Designing a nanobody against a barstar domain-containing protein

The target is a bacterial barstar (barnase inhibitor) domain-containing protein: MKDFYVGFEGEPEIRFVVNGVGVPEQVLRIWDGYFDAIVERIELESGQWTGLALPYHLHEGWYDGAPWKVPDLVHVLGQWRRIRTAGLSPQCLEVHAAVLELLNTAVECNAEVWISEE

The starting nanobody, numbered sequentially rather than by an antibody scheme, is: QVKLQQSGGGLVQPGGSLRLSCAASESINIGVVMGWYRQAPGNQRELVATINSKGRIKYADSVKGRFTISRDNAKNTVYLQMNNLEPGDTAVYYCNLIRKEGDGVYPQYWGQGTQVTVSS

Modelled complex:
């Protein structure tokens, strides 16, 4: 389990969880501040918020008190990969890479990814 | 097709106030998230404030305590009250509406943009 939340107790935590038959569970803990700094860089696609940007801008999905299943995981992987990382802090760069690895593993294994706010 | 008509904006001195309005052509009572975004030249469009269908409000850190988003569902209108304006608030401000529909379809609409300029 990778942990980017240590030292932020009392602040919101974002979790990514990989679930699948025959796939070891992977959990990634992220301080909300790191996650927001990265997700806010996701750009409009044809004038629309898509993928992870949509629940972020709706302030719904993982914000609703229950785990939220990532739809269209291949699209979301591509979306995450395209985030411009110039100017991100070293910690945010590590978070971006960890999420990218998690998403790539989930796509390769035909697993599900769930996001929650704790 | 929802149309968003923005009004307000203009030129103001630092410390001044402006109120932006965004009127939707359809009801915003149910399943509608509205928000304000801004874009300065050379920058990507950034979140200013949103108010979701459950009444949850989010502000960008840079505007907390100075800006207030509100909605009047009877008038299908969202407002952004901007107080204590700073030169860094200079941008084109865009109203956004996202309608929640079944099957994961979320039509999204943007207003035409309103220039806000804060200069001494």
């Amino acid at each position: 389990m990778k942990d980017f939340y240590v030292g932020f107790e009392g602040e919101p935590e974002i979790r990514f969880v990989v679930n699948g038959v025959g796939v070891p569970e992977q959990v990634l803990r992220i301080w909300d501040g790191y996650f927001d700094a990265i997700v806010e860089r996701i750009e409009l696609e044809s004038g629309q918020w898509t993928g992870l940007a949509l629940p972020y801008h709706l302030h719904e999905g993982w914000y609703d008190g229950a785990p939220w299943k990532v739809p269209d995981l291949v699209h979301v992987l591509g979306q995450w990969r395209r985030i411009r990382t110039a100017g991100l802090s070293p910690q945010c760069l590590e978070v971006h890479a960890a999420v990218l690895e998690l998403l790539n593993t989930a796509v390769e294994c035909n697993a599900e990814v769930w996001i929650s706010e704790e | 097709q929802v149309k968003l008509q923005q009004s307000g904006g203009g030129l103001v001195q630092p410390g001044g106030s402006l109120r932006l309005s965004c009127a939707a052509s359809e009801s915003i009572n149910i399943g509608v998230v509205m928000g304000w975004y801004r874009q300065a030249p050379g920058n990507q469009r950034e979140l200013v404030a949103t108010i979701n269908s459950k009444g949850r409000i989010k502000y960008a850190d840079s505007v907390k305590g100075r800006f207030t988003i509100s909605r009047d569902n009877a008038k299908n209108t969202v407002y952004l009250q901007m107080n204590n304006l700073e030169p860094g608030d200079t941008a084109v401000y865009y109203c956004n509406l996202i309608r929640k529909e079944g099957d994961g379809v979320y039509p999204q609409y943007w207003g035409q943009g309103t220039q806000v300029t804060v200069s001494s």

All structures and binding effects described here are computed, not measured.

What happens when K100G removes a lysine side chain from the binder's CDR3? Predicted binding is weaker than for the starting design, which remains the baseline, the best design so far. Binder Lys100 forms a salt bridge with target Glu60, whereas the glycine variant cannot be placed on the target with confidence. Glycine both removes the charge and makes the backbone more flexible, and either effect could be responsible.

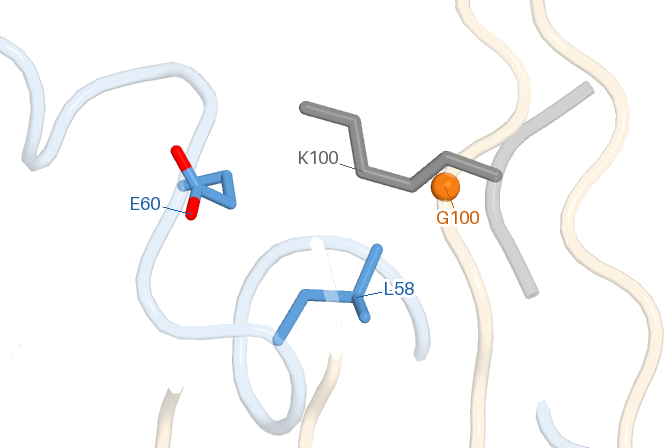
K100G beside target Leu58 and Glu60, with the old side chain in gray, the new residue in orange and target residues in blue. In every panel, a dashed line is a polar contact in that particular model; a bond that most other predictions lack is treated as absent in the text.

How does the binder respond to S53K in CDR2? Predicted binding is about the same, so the substitution is not kept. Neither serine nor lysine makes a lasting contact with the target here. Elsewhere, binder Val32 gains packing against target Leu58, while binder Ile98 loses target Leu54 and binder Lys100 loses its salt bridge to target Glu60. That bridge can evidently disappear without a net penalty, so it may not be the whole explanation for the previous round.

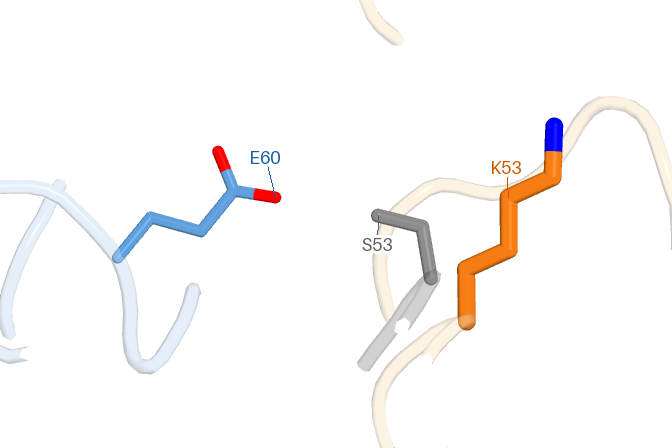
S53K on the binder, shown with target Glu60.

What does I98R do in CDR3? It makes predicted binding weaker, and the baseline stands. Binder Ile98 rests against target Leu54 and Leu58, a hydrophobic patch on a helix, and with arginine no reliable binding arrangement emerges. A long, charged side chain is probably a poor match for leucines, which cannot replace the water it gives up on burial.

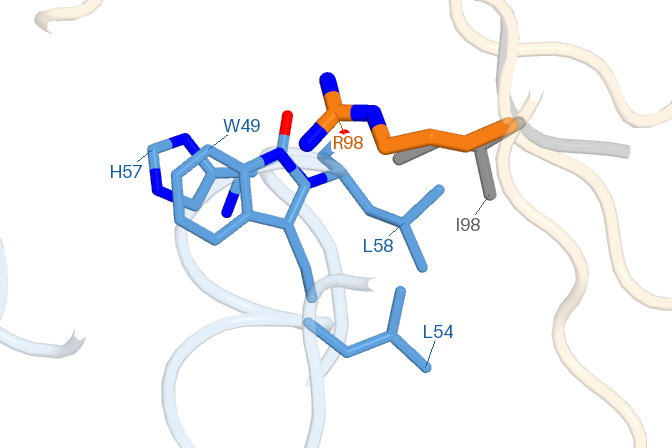
I98R overlaid on the earlier design's pose, with target Trp49, Leu54, His57 and Leu58.

Does Q108I, further along CDR3, change anything? Yes, predicted binding is weaker, so glutamine stays. Binder Gln108 lies against target Gln48 and Trp49 and hydrogen bonds to the Trp49 backbone. The isoleucine variant has no dependable modelled position. Its side chain cannot make that hydrogen bond, and its branched shape may also fit less well than the slender glutamine.

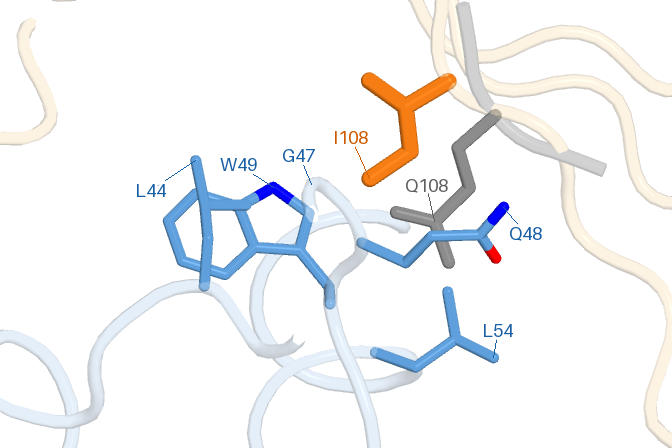
Q108I among target Leu44, Gly47, Gln48, Trp49 and Leu54.

What follows from R56T in CDR2? Predicted binding is essentially unchanged, and the baseline keeps arginine. Binder Arg56 packs against target His59 and Tyr63 and hydrogen bonds to the Tyr63 backbone. The shorter threonine retains only the His59 packing, while binder Gln44 gains packing and a backbone hydrogen bond with target Arg41. Either the reach to Tyr63 matters little or the new contacts make up for it.

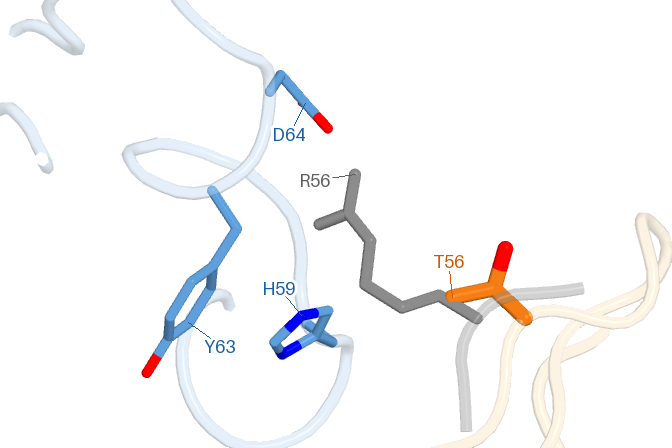
R56T near target His59, Tyr63 and Asp64.

How does I98P fare? Predicted binding is weaker with proline, and the substitution is dropped. The contacts of binder Ile98 with target Leu54 and Leu58 give way to a complex too uncertain to interpret. Proline is nonpolar, but it reaches less far, restricts the backbone and lacks an amide hydrogen. Taken with the arginine result, this suggests that shape matters here as well as the absence of charge.

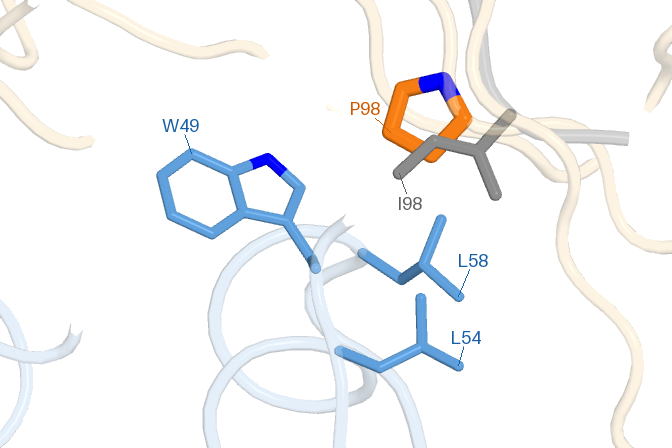
I98P with target Trp49, Leu54 and Leu58.

What if Q108Y places an aromatic ring in CDR3? The result is weaker predicted binding, leaving the baseline as it is. No trustworthy arrangement replaces the one in which binder Gln108 meets target Gln48 and Trp49. Tyrosine can hydrogen bond, but its hydroxyl sits at the end of a rigid ring. Like isoleucine, it may be unable to reproduce the way glutamine reaches the Trp49 backbone.

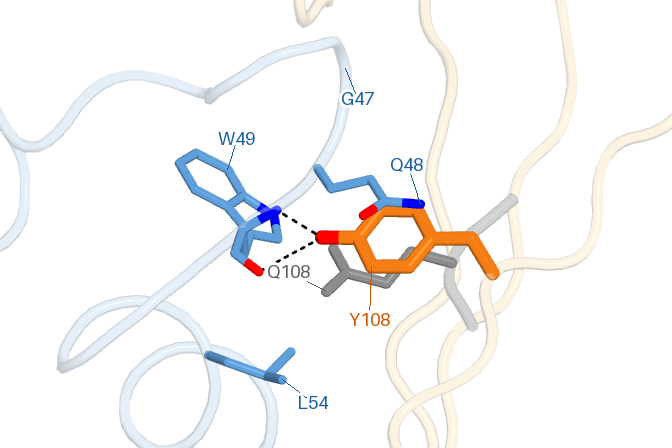
Q108Y beside target Gly47, Gln48, Trp49 and Leu54.

What is the effect of K58W in CDR2? Predicted binding becomes weaker, so lysine is retained. Binder Lys58 forms a salt bridge with target Asp36 and both hydrogen bonds to and lies against target Tyr56. The tryptophan variant cannot be positioned reliably. A bulky, neutral ring plausibly fails to stand in for a flexible chain with a charged tip.

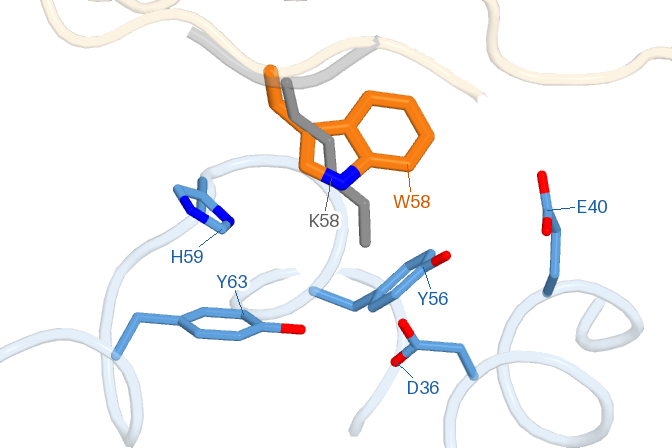
K58W superimposed on the earlier design's pose, with target Asp36, Glu40, Tyr56, His59 and Tyr63.

Where does V32A in CDR1 lead? Predicted binding is stronger, and this variant becomes the baseline. Neither valine nor alanine at this position touches the target consistently. The gains appear in the binder's framework, where Gln44 hydrogen bonds to the backbone of target Arg41 and Leu47 packs against target His57. The smaller side chain may let the nanobody settle differently, but no direct contact at position 32 explains the result.

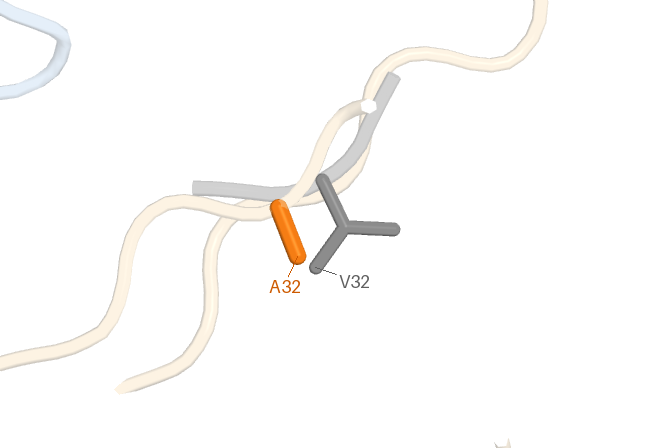
V32A on the binder, with no target residue close enough to be drawn.

With Ala32 in place, what does N96G do at the base of CDR3? Predicted binding is much weaker, and asparagine stays. Binder Asn96 only grazes target Trp49, yet the glycine variant has no convincing placement on the target. So light a contact does not account for so large a loss. Asparagine may instead support the shape of CDR3, which glycine would loosen.

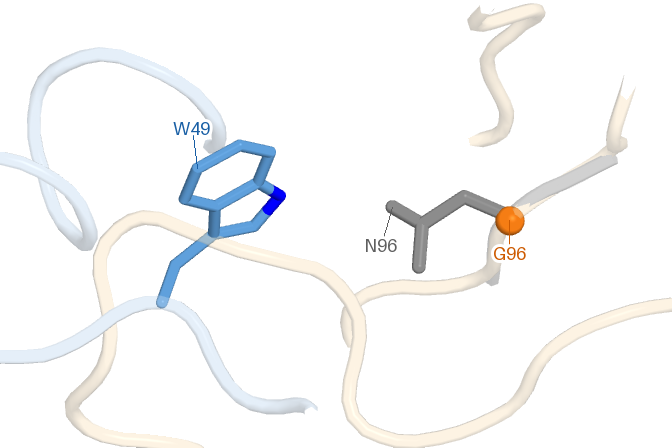
N96G laid over the earlier design's pose, with target Trp49.

How does Y106E in CDR3 compare with the baseline? Its predicted binding is far weaker, and it is set aside. The ring of binder Tyr106 covers target Leu54 and Leu58, whereas the glutamate variant yields no reliable complex. The likely cost is twofold: a broad packing surface disappears, and a negative charge arrives beside hydrophobic side chains.

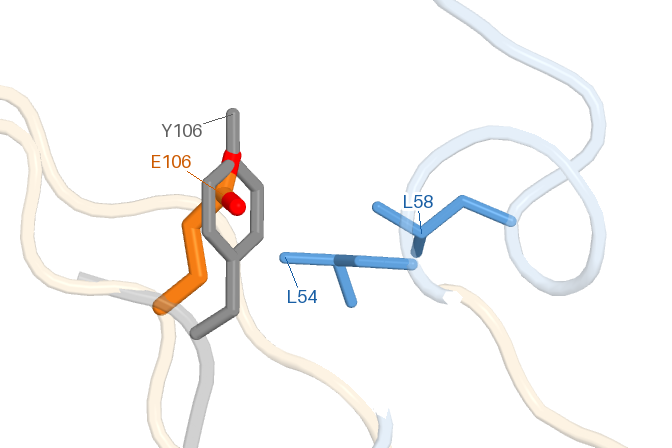
Y106E next to target Leu54 and Leu58.

What comes of I98L, which swaps one isomer for another? Much weaker predicted binding follows, so isoleucine remains. In the current baseline, binder Ile98 packs against target Leu58, and with leucine the binding arrangement is uncertain. The two residues share size and hydrophobic character but branch at different carbons. Since arginine, proline and leucine all fall short, the position seems to depend on isoleucine's particular shape, whether for meeting the target or for bracing the binder.

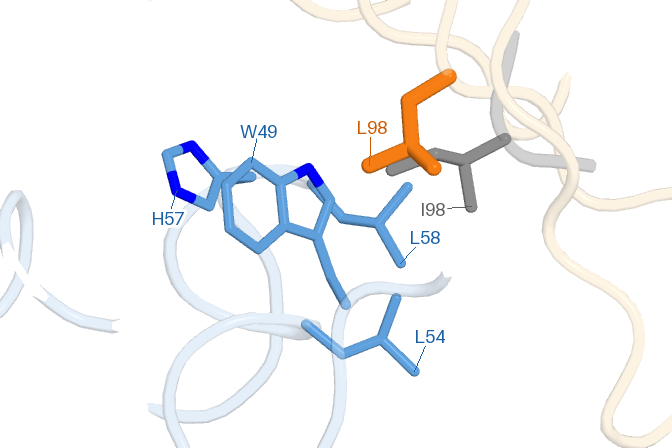
I98L among target Trp49, Leu54, His57 and Leu58.

What happens when Y106F removes the tyrosine hydroxyl? Predicted binding is weaker, and the baseline keeps tyrosine. Binder Phe106 still packs against target Leu54 and Leu58, although binder Gln44 loses its hydrogen bond to the backbone of target Arg41. Keeping the ring probably explains why this costs less than glutamate does. The hydroxyl has no identified partner on the target, so the local contacts leave its contribution unexplained.

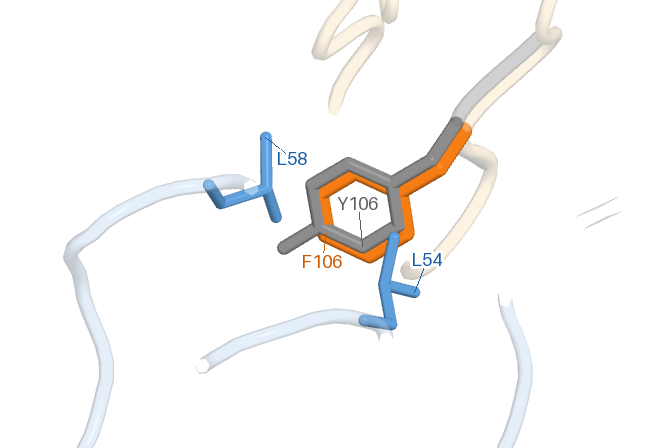
Y106F with target Leu54 and Leu58.

Does N52H in CDR2 make a difference? Predicted binding stays about level, and the substitution is not carried forward. Binder Asn52 hydrogen bonds to the backbone of target Leu58 and His59 in this baseline. Histidine bonds to target Glu60 instead, and binder Leu47 loses its contact with target His57. One polar interaction appears able to substitute for another along this stretch of the target.

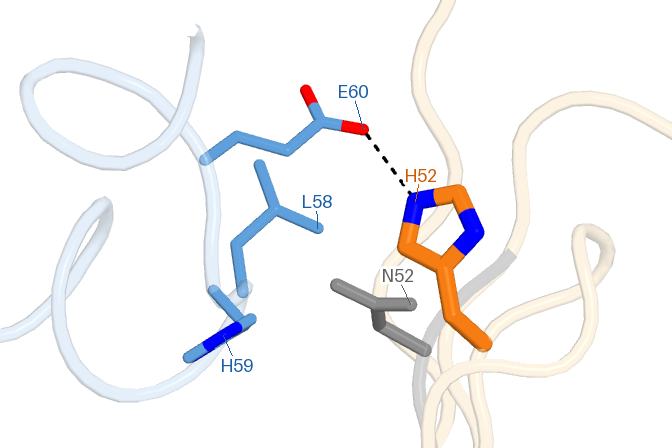
N52H near target Leu58, His59 and Glu60.

What does G104D bring to CDR3? It leaves predicted binding roughly where it is, so glycine stays. Neither residue has a persistent contact with the target. The salt bridge from binder Lys100 to target Glu60 disappears, perhaps because the new aspartate competes for the lysine. As in the S53K round, losing that bridge carries no clear cost.

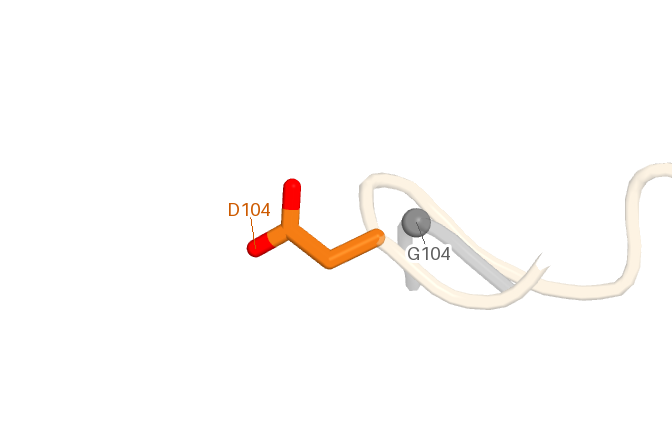
G104D on the binder, with no target residue near enough to be shown.

How does K58L turn out? Predicted binding is far weaker, and the baseline is unchanged. Binder Lys58 pairs with target Asp36 and lies along target Tyr56, while the leucine variant finds no well-defined position on the target. Leucine offers hydrocarbon for packing but is shorter and uncharged. Together with tryptophan, it suggests a need for a long, flexible side chain with a positive, hydrogen-bonding end.

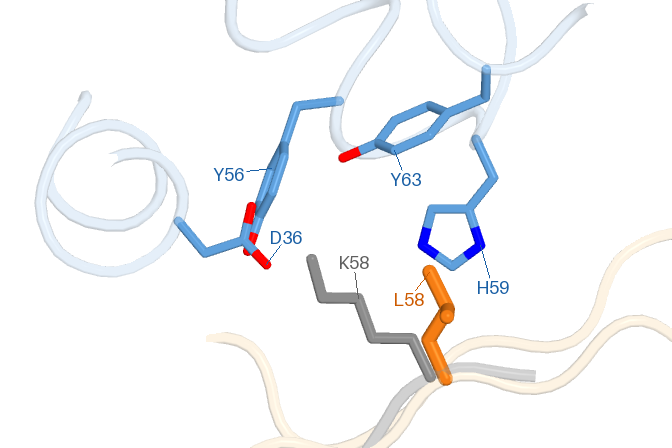
K58L overlaid on the earlier design's pose, with target Asp36, Tyr56, His59 and Tyr63.

And how does K58R turn out? Predicted binding is much stronger, and Arg58 joins Ala32 in the baseline. The lysine's salt bridge to target Asp36 is gone, but arginine packs against target Tyr56, His59 and Tyr63 and hydrogen bonds to Tyr63 and the backbone of Tyr56. Its flat guanidinium group can lie against rings while donating hydrogen bonds in several directions. That combination, which lysine, leucine and tryptophan do not fully offer, probably matters more than the particular pairing with Asp36.

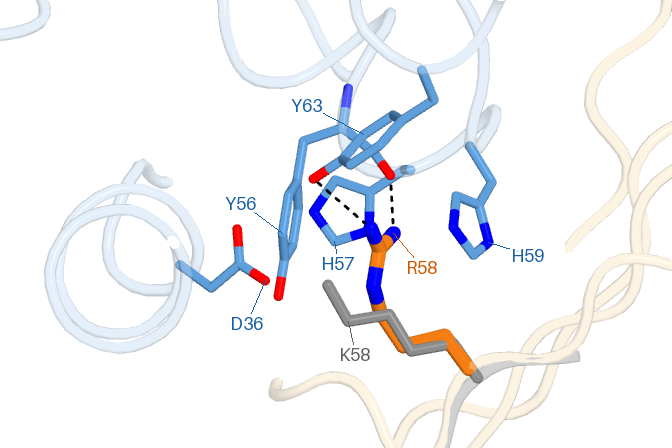
K58R among target Asp36, Tyr56, His57, His59 and Tyr63.

What is the effect of V33T in CDR1? It gives stronger predicted binding and is kept. Binder Val33 packs against target Leu58, and threonine preserves that contact while adding a hydrogen bond to the same residue's backbone. Threonine has nearly valine's shape, with a hydroxyl in place of a methyl, so it plausibly gains the bond with little disturbance. Other shifts may contribute: binder Arg45 now meets target Leu44, and binder Ile98 gains a contact with target His57 as binder Leu47 loses one.

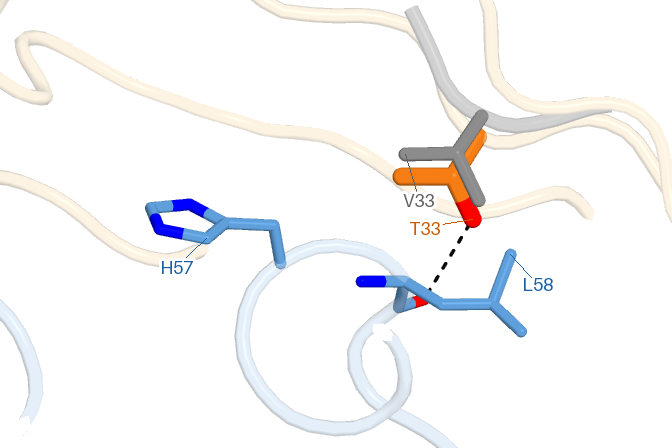
V33T beside target His57 and Leu58.

The best design overall carries V32A, V33T and K58R, and its predicted binding is much stronger than that of the start, with a confidently modelled interface. Its sequence is: QVKLQQSGGGLVQPGGSLRLSCAASESINIGATMGWYRQAPGNQRELVATINSKGRIRYADSVKGRFTISRDNAKNTVYLQMNNLEPGDTAVYYCNLIRKEGDGVYPQYWGQGTQVTVSS

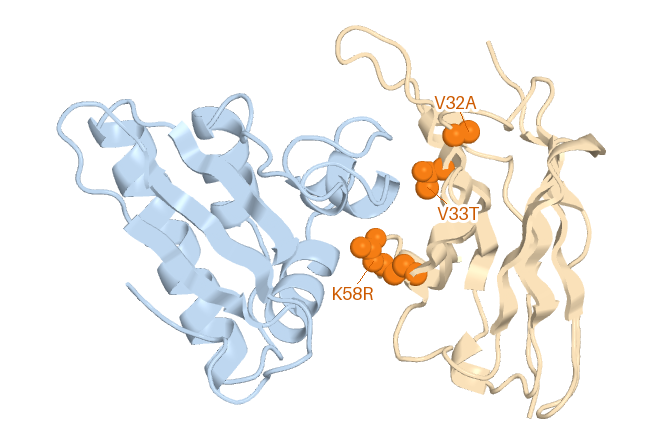
The whole final complex, with the target in pale blue, the binder in pale orange and the side chains that differ from the start as orange spheres.

The predictions favor a binder that covers the target's helical patch at Leu54, His57 and Leu58 with closely fitting side chains. Isoleucine is preferred at binder position 98 over arginine, proline and even leucine. Tyrosine is preferred at 106, where phenylalanine falls short and glutamate falls much further. Binder Thr33 combines packing on target Leu58 with a hydrogen bond to its backbone, and alanine is favored over valine at binder position 32, apparently for indirect reasons.

Against target Tyr56, His59 and Tyr63, the predictions favor arginine at binder position 58, the source of the largest gain, and disfavor leucine and tryptophan. Around target Trp49, they favor binder Gln108, with its hydrogen bond to the target backbone, over isoleucine or tyrosine. The binder's framework residues Tyr37 and Trp110 also pack against Trp49, although no round tests them.

Binder positions 52, 53, 56 and 104 each tolerate the one substitution tried, while glycine is disfavored at 96 and 100. Overall, the predictions favor keeping the hydrophobic fit intact and using side chains that pack and hydrogen bond at once, and they argue against placing charge on the leucine patch.